The target was a PEP-CTERM sorting domain-containing protein from an unclassified Colwellia.

Target sequence: MKKLLIVATLILSATFGGNANAGLITLSADQSDVLVGEMMEITLNATGFDEFDAFSLNVDFDTSVFSFLPTTFTTELSTTFMLWSQVGSGVAIGFVDFIPSSGDFLLGKFTLQAIEAGTTDFSVVVNEFTLSDPFDILAVATPVNADALGQVSASVTDVPEPSTLAIFALGLMGLMTRSLKKKS

Starting minibinder sequence: HLLDGLPPGEREEAEREIREHLELVRRAIRAMRQLERVSPRVARGRPEAERQIAPILADLRRKVLAVVFRDPLEAMQLNVEAVAEINEVLAQ

Structure prediction before any mutation:
């Protein structure tokens, strides 16, 4: 009786902890409310990754609200082997390497510029993480477990234009000052 | 075997050099094949980028396969240059 309960408990614990080696990508943003023209920084942190030597993923957001600044992309991986691009649904990131990476690292950090008023969610879509066979170059790459966590939202508010009435009032004051000079 | 006529110390050194050379060959071919798989995904939905990347990858494959067994370090440099070229396309 006790031995069966102990074995059942260990099996249940192993079952629930079976994904302890799955890599996790966490998405975060440094702001949630910005004005048009302001910058927002997106961070993708990776934890607990088994070895991989290639991946492809997307950071989805509304590209009519934010625009990607590709020169701002940084990573703890080698940028020599990383590709990044704005696509219609957000930012696409690809990585290839001939030496596997693993563990915990900054996967990517980049800046978006708010270009139009609106609201958008941000999320990560993992297309693949893979590990190539170290000896058989014809073998199909083996999938590496990866999950994404974190959904953030941001709102962009338009910068108020200078009031047309304020510009008109400044013009009217100018006309009145010119009128006063002539009376003197 | 081709190494059997060498003294034991020289044979061990030659075997190590052959293994290191073959590892570099594998790495260069692997990088090329991974670039061929991953690059189109990063350009997906950008038809002009997709059109420009395809010939870069075809040229990479031709150049790598022409040199990789003789000079795998040069083959790896070709991969690095292709990544830079693809990123220039993607930055447009």
């Amino acid at each position: 009786m006790k031995k069966l309960l102990i074995v059942a408990t260990l099996i249940l614990s192993a079952t629930f902890g079976g994904n302890a080696n799955a890599g996790l990508i966490t998405l975060s943003a440094d702001q949630s409310d910005v004005l048009v023209g302001e910058m927002m920084e997106i961070t993708l942190n990776a934890t607990g990754f088994d070895e991989f030597d290639a991946f492809s993923l997307n950071v989805d957001f509304d590209t009519s609200v934010f625009s990607f600044l590709p020169t701002t992309f940084t990573t703890e991986l080698s940028t020599t082997f990383m590709l990044w691009s704005q696509v219609g649904s957000g930012v696409a990131i690809g990585f290839v390497d001939f030496i596997p990476s693993s563990g915990d690292f900054l996967l990517g950090k980049f800046t978006l510029q708010a270009i139009e008023a609106g609201t958008t969610d941000f999320s990560v879509v993992v297309n693949e993480f893979t590990l190539s066979d170290p000896f058989d170059i014809l073998a199909v790459a083996t999938p590496v477990n990866a999950d994404a966590l974190g959904q953030v939202s941001a709102s962009v508010t338009d910068v108020p234009e200078p009031s047309t009435l304020a510009i008109f009032a400044l013009g009217l004051m100018g006309l009145m000052t010119r009128s006063l000079k002539k009376k003197s | 075997h081709l190494l059997d006529g060498l003294p034991p110390g020289e044979r061990e050194e030659a075997e190590r050099e052959i293994r290191e050379h073959l590892e570099l060959v594998r790495r260069a071919i692997r990088a090329m094949r991974q670039l061929e798989r991953v690059s189109p995904r990063v350009a997906r939905g950008r038809p002009e980028a997709e059109r420009q990347i395809a010939p870069i990858l075809a040229d990479l494959r031709r150049k790598v396969l022409a040199v990789v067994f003789r000079d795998p370090l040069e083959a790896m440099q070709l991969n690095v240059e292709a990544v830079a070229e693809i990123n220039e396309v993607l930055a447009q």

All structures and outcomes described here were predicted by computation, and none was measured experimentally.

## Candidate 1: Arg46Leu + Met76Gly

The starting design served as the first template. Its loop residue Arg46 hydrogen-bonded to target Ser85 and touched Val87, while its Met76, in helix 3, lay against target Phe98. The edits gave a much worse predicted binder, which could not be placed reliably on the target. Leucine cannot supply that hydrogen bond, and glycine removes packing and tends to loosen helices, so either edit may have been responsible.

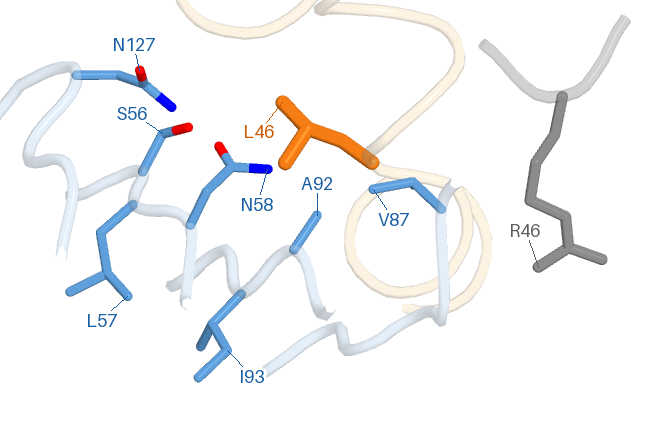
Arg46Leu overlaid on the template's pose near target Val87, with the old side chain gray, the new one orange and target residues blue. Each close-up shows one of several predicted models, with close polar atoms joined by dashes; only those that persist from model to model count as bonds in the text.

## Candidate 2: Arg30Glu + Arg44Met

Binder Arg30, in helix 1, touched target Ser132 and hydrogen-bonded to the backbone of Asp133 and Pro134; the binder's loop residue Arg44 only grazed target Val87. Binding was expected to be far weaker than the template's. Met44 remained peripheral, while Glu30 kept the serine contact but lost the hydrogen bonds. A carboxylate cannot donate to backbone carbonyls, which plausibly contributed.

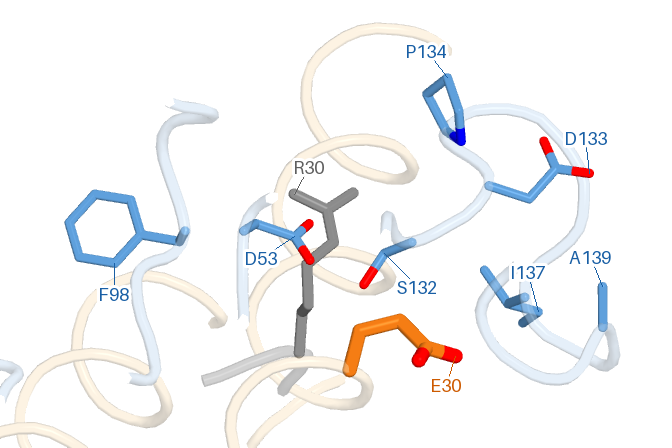
Arg30Glu beside target Ser132, Asp133 and Pro134.

## Candidate 3: Arg26Tyr + Val42Trp

In binder helix 1, Arg26 rested on target Phe135 and Ile137, and Val42 nestled against target Leu83, Trp84 and Ala92. With these edits, predicted affinity fell sharply. No dependable binding geometry emerged. An indole may have been too large for the valine's site, although its effect was not isolated.

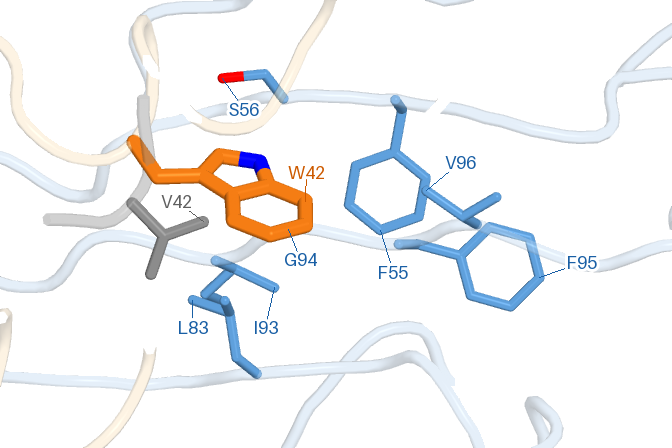
Val42Trp near target Leu83, Ile93 and Gly94.

## Candidate 4: Arg30Thr + Gln34Tyr

Binder Arg30 bonded to the target's loop backbone, and Gln34, a helical turn away, hydrogen-bonded to target Asp53 and Ser132 and touched Val96. Introducing the pair greatly weakened modelled binding and left the new contacts uncertain. Threonine probably lacked arginine's reach, and tyrosine could not readily mimic an amide's hydrogen bonding.

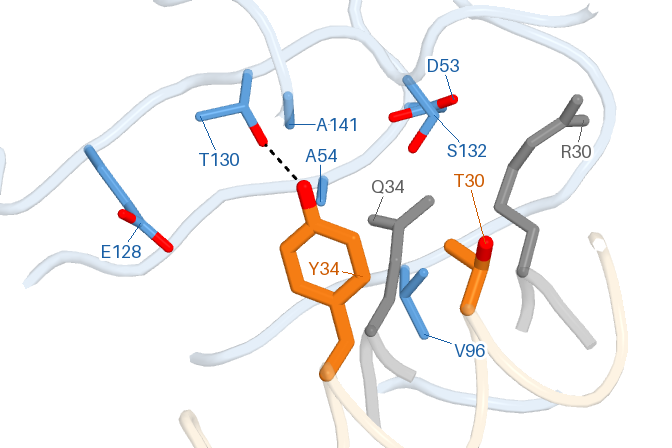
Arg30Thr + Gln34Tyr with target Asp53, Val96 and Ser132.

## Candidate 5: Arg33Val + Leu90Val

Binder Arg33, in helix 1, hydrogen-bonded to the backbone of target Ile137 and touched Leu138; binder Leu90, in helix 3, met target Ser85. The predicted interface was far poorer than the template's, and no trustworthy pose showed why. Valine is shorter than either original residue and less suited to helices, so both reach and stability may have suffered.

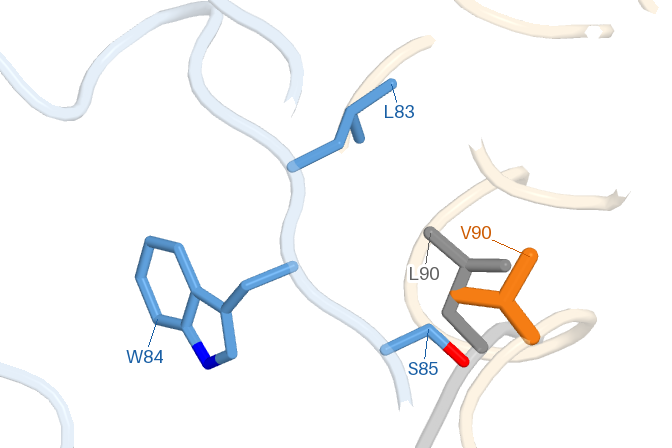
Leu90Val beside target Leu83, Trp84 and Ser85.

## Candidate 6: Arg37Tyr + Asn87Phe

Binder Arg37, in helix 1, formed a salt bridge with target Glu128 and a hydrogen bond with Thr130. Binder Asn87, in helix 3, bonded to the backbone of target Met82 and touched Leu83. The candidate ranked far below the template in predicted binding, and its placement was unresolved. Aromatic rings may have fitted these polar sites poorly.

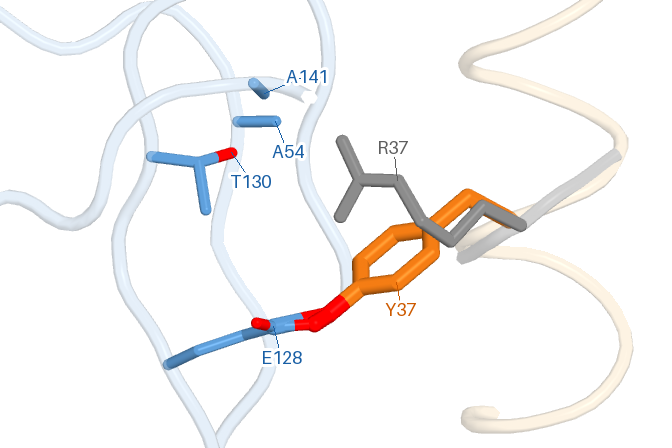
Arg37Tyr near target Glu128 and Thr130.

## Candidate 7: Arg26Gly + Val80Ile

Binder Arg26 lay against target Phe135 and Ile137, and binder Val80, in helix 3, against target Thr80 and Phe81. The result was a much better predicted binder, which became the template.

Ile80 kept the valine's contacts and also reached target Phe98. Gly26 scarcely met the target, but binder Arg19 now touched target Phe135, and binder Glu23 touched target Pro134 and Phe135. Binder Arg30 exchanged its backbone partners for target Asp136, Ile137 and Ala139, while binder Gln34 lost its bond to target Ser132. Removing a bulky side chain may have let the target loop settle along helix 1 while isoleucine extended the hydrophobic packing, but neither edit was tested alone.

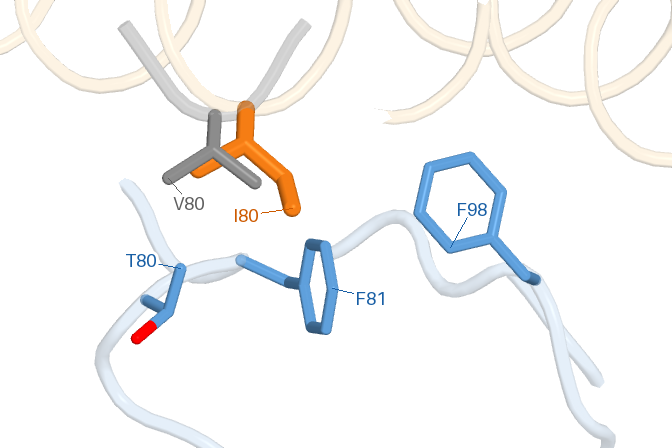
Val80Ile with target Thr80, Phe81 and Phe98.

## Candidate 8: Val42Tyr + Arg46Gln

In the new template, Val42 still sat against target Leu83, Trp84 and Ala92, and Arg46 still bonded to target Ser85. This variant was expected to bind far more weakly. Its contacts could not be assigned with confidence, but tyrosine may have crowded the target's strands, and glutamine may have fallen short of the serine.

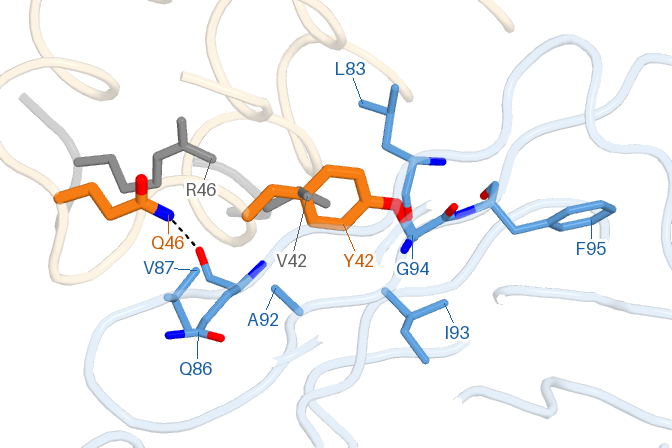
Val42Tyr + Arg46Gln near target Leu83, Val87 and Ala92.

## Candidate 9: Val42Tyr + Arg46Ile

The same strand-facing valine and serine-bonded arginine of the binder were replaced, now with isoleucine at position 46. Computed affinity dropped steeply, again without a reliable pose. A similar loss with either a polar or a nonpolar residue at 46 cast suspicion on the tyrosine, though both candidates also lacked the arginine.

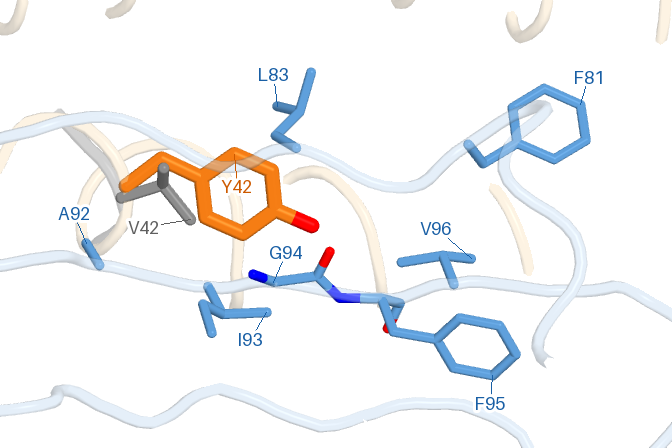
Val42Tyr near target Leu83, Ala92 and Gly94.

## Candidate 10: Glu23Lys + Val42Phe

Binder Glu23, in helix 1, touched target Pro134 and Phe135, while binder Val42 faced the strands around target Leu83. These edits severely weakened predicted binding. Lys23 kept the same partners, and Phe42 added target Ile93 and Gly94 to the valine's, but binder Val38 lost target Gly94 and Val96. The ring may have propped the helix away from the strands, gaining contacts at its neighbor's expense.

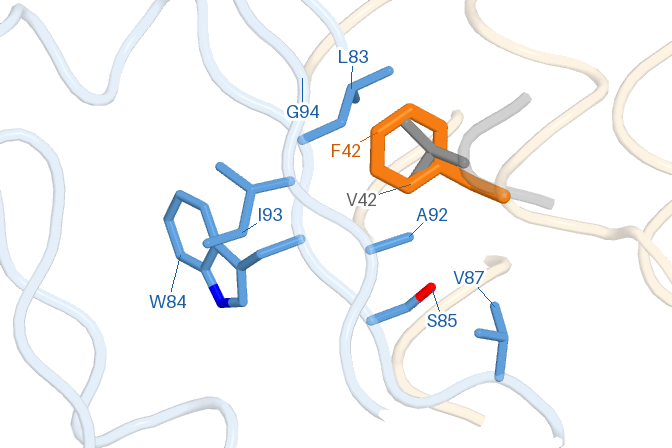
Val42Phe among target Leu83, Trp84, Ala92, Ile93 and Gly94.

## Candidate 11: Val42Trp + Ile80Arg

Both binder positions made hydrophobic contacts, Val42 around target Leu83 and Ile80 with target Phe81 and Phe98. The modelled interaction was much less favorable than the template's, with no well-defined pose. Tryptophan probably crowded the strands, and arginine may have forced a charge into a nonpolar patch.

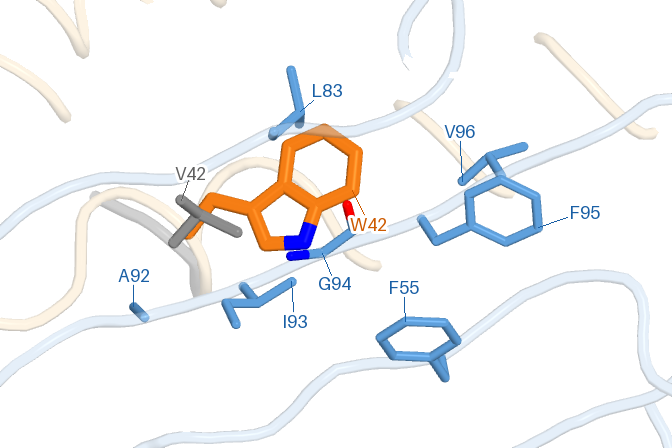
Val42Trp overlaid on the template's pose near target Leu83, Ala92 and Gly94.

## Candidate 12: Arg30His + Ala31Phe

Binder Arg30 touched target Ser132 and Ile137 and bonded to the backbone of Asp136, Ile137 and Ala139. Its helix 1 neighbor Ala31 touched target Phe98. The candidate ranked above the template in predicted binding, and both edits were carried forward.

His30 retained the packing and hydrogen-bonded to the backbone of target Asp133 and Asp136. Phe31 spread across target Phe81, Val96, Asp97 and Phe98. Elsewhere, binder Phe69 gained target Ile137, while binder Ile80 and Val83 lost target Thr80 and Phe81, respectively. The phenyl ring plausibly covered surface that alanine had left open while histidine still satisfied the loop backbone, although their contributions could not be separated.

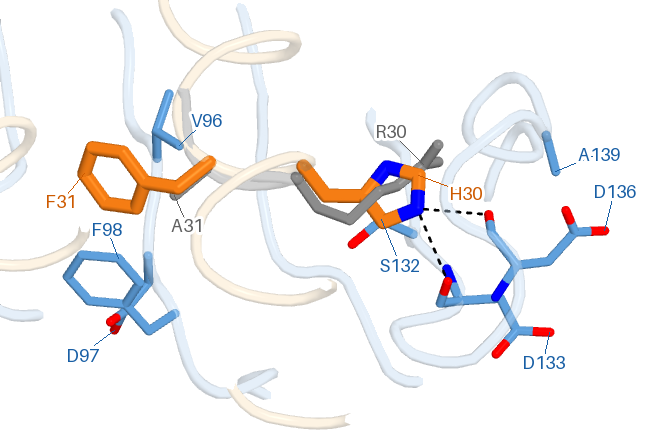
Arg30His + Ala31Phe with target Val96, Phe98, Asp133 and Asp136.

## Candidate 13: Arg41Gln + Asp59Glu

Binder Arg41, in helix 1, formed a salt bridge with target Glu128; binder Asp59, in helix 2, had no lasting target contact. Predicted binding was essentially unchanged, and the template was kept. Glu59 stayed out of the interface, while Gln41 hydrogen-bonded to target Ser56 and Glu128, perhaps compensating for the lost ion pair.

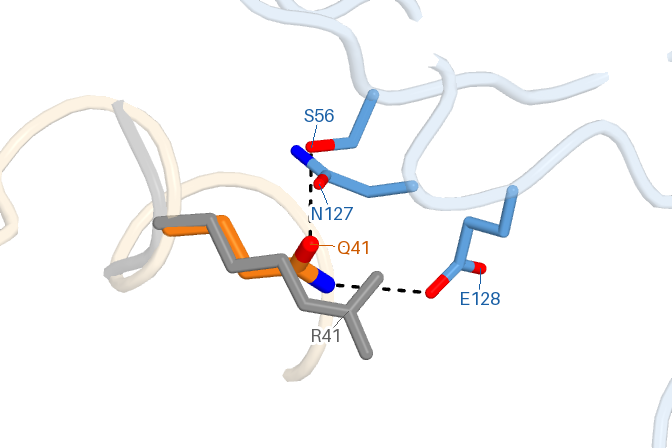
Arg41Gln beside target Ser56 and Glu128.

## Candidate 14: Arg19Glu + Arg33Glu

In binder helix 1, Arg19 leaned on target Phe135, and Arg33 bonded to the backbone of target Ile137 and Ala139. Binding was expected to be on par with the template's, and the edits were set aside. Glu19 only brushed the phenylalanine, and Glu33 made no persistent contact. The arginines' interactions may have been worth little in competition with water.

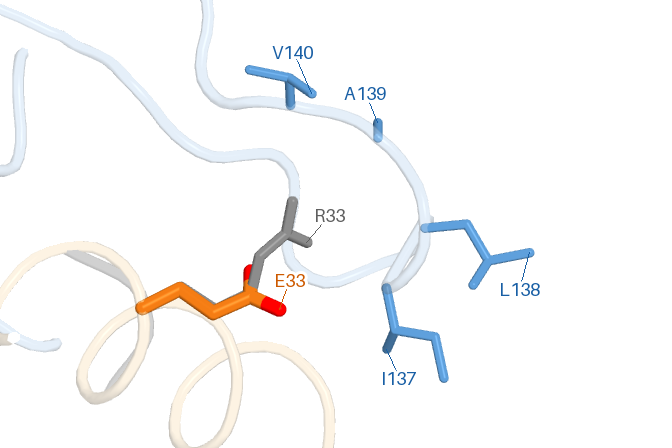
Arg33Glu near target Ile137, Leu138 and Ala139.

## Candidate 15: Ile29Gln + Arg37Asp

Binder Ile29, in helix 1, touched target Ile137, and binder Arg37 engaged target Glu128 and Thr130. Computed affinity stayed about where it was, so the template stood. Gln29 preserved the packing, whereas Asp37 lost the arginine's bonds and put a like charge near target Glu128. The contacts did not explain this tolerance.

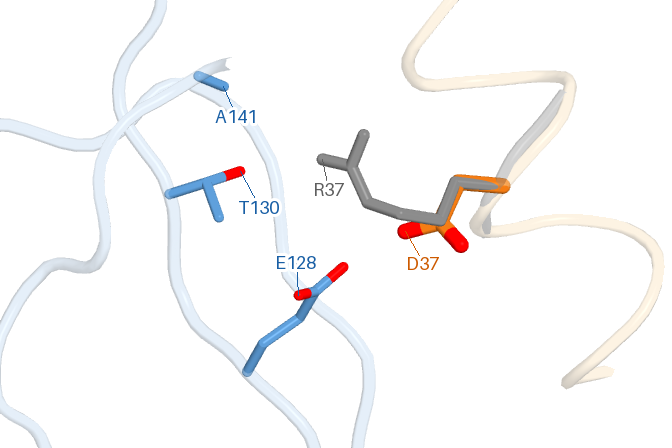
Arg37Asp near target Glu128 and Thr130.

## Candidate 16: Ala28Gly + Arg37Met

Binder Ala28, in helix 1, skimmed target Phe98, while binder Arg37 paired with target Glu128. The candidate ranked alongside the template in predicted binding and was not adopted. Gly28 and Met37 made only glancing contact with those partners, again suggesting that this salt bridge was dispensable.

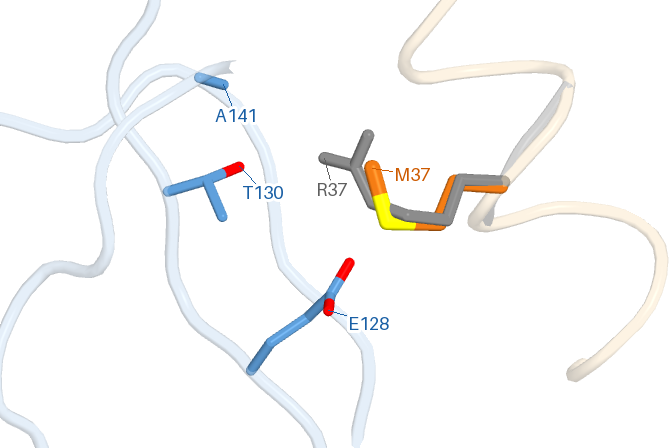
Arg37Met near target Glu128, Thr130 and Ala141.

## The best design and the target's preferences

Candidate 12 was the best overall. It carried Arg26Gly + Arg30His + Ala31Phe + Val80Ile and was predicted to bind far better than the start, with a confidently modelled interface.

Final sequence: HLLDGLPPGEREEAEREIREHLELVGRAIHFMRQLERVSPRVARGRPEAERQIAPILADLRRKVLAVVFRDPLEAMQLNIEAVAEINEVLAQ

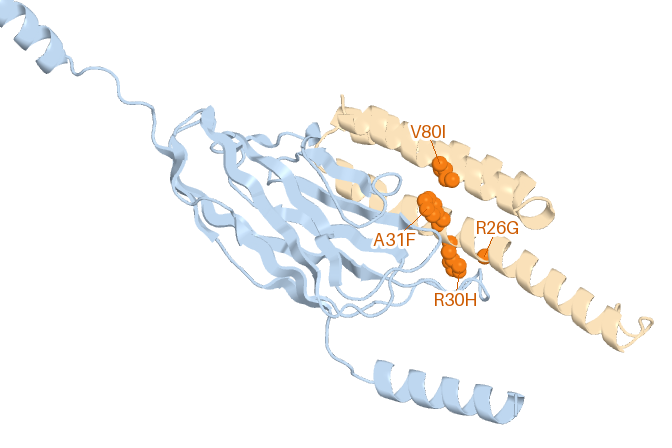
The final complex, with the target pale blue, the binder pale orange and side chains differing from the start as orange spheres.

The predictions favored hydrophobic coverage of target Phe81, Val96 and Phe98, with an aromatic ring at binder position 31 and isoleucine at 80. Those edits arrived alongside histidine at 30 and glycine at 26, respectively, suggesting that the target loop from Ser132 to Ile137 suited a hydrogen-bond donor with little bulk nearby. Against the target's strands, compact binder Val38 and Val42 supplied the packing, and every candidate with an aromatic residue at 42 fared far worse.

Binder Gln34, Arg46, Met76, Asn87 and Leu90 seemed prudent to retain, and glutamate at 30 or arginine at 80 prudent to avoid, though all this evidence came from paired edits. By contrast, either salt bridge to target Glu128 could be given up with little change in predicted binding.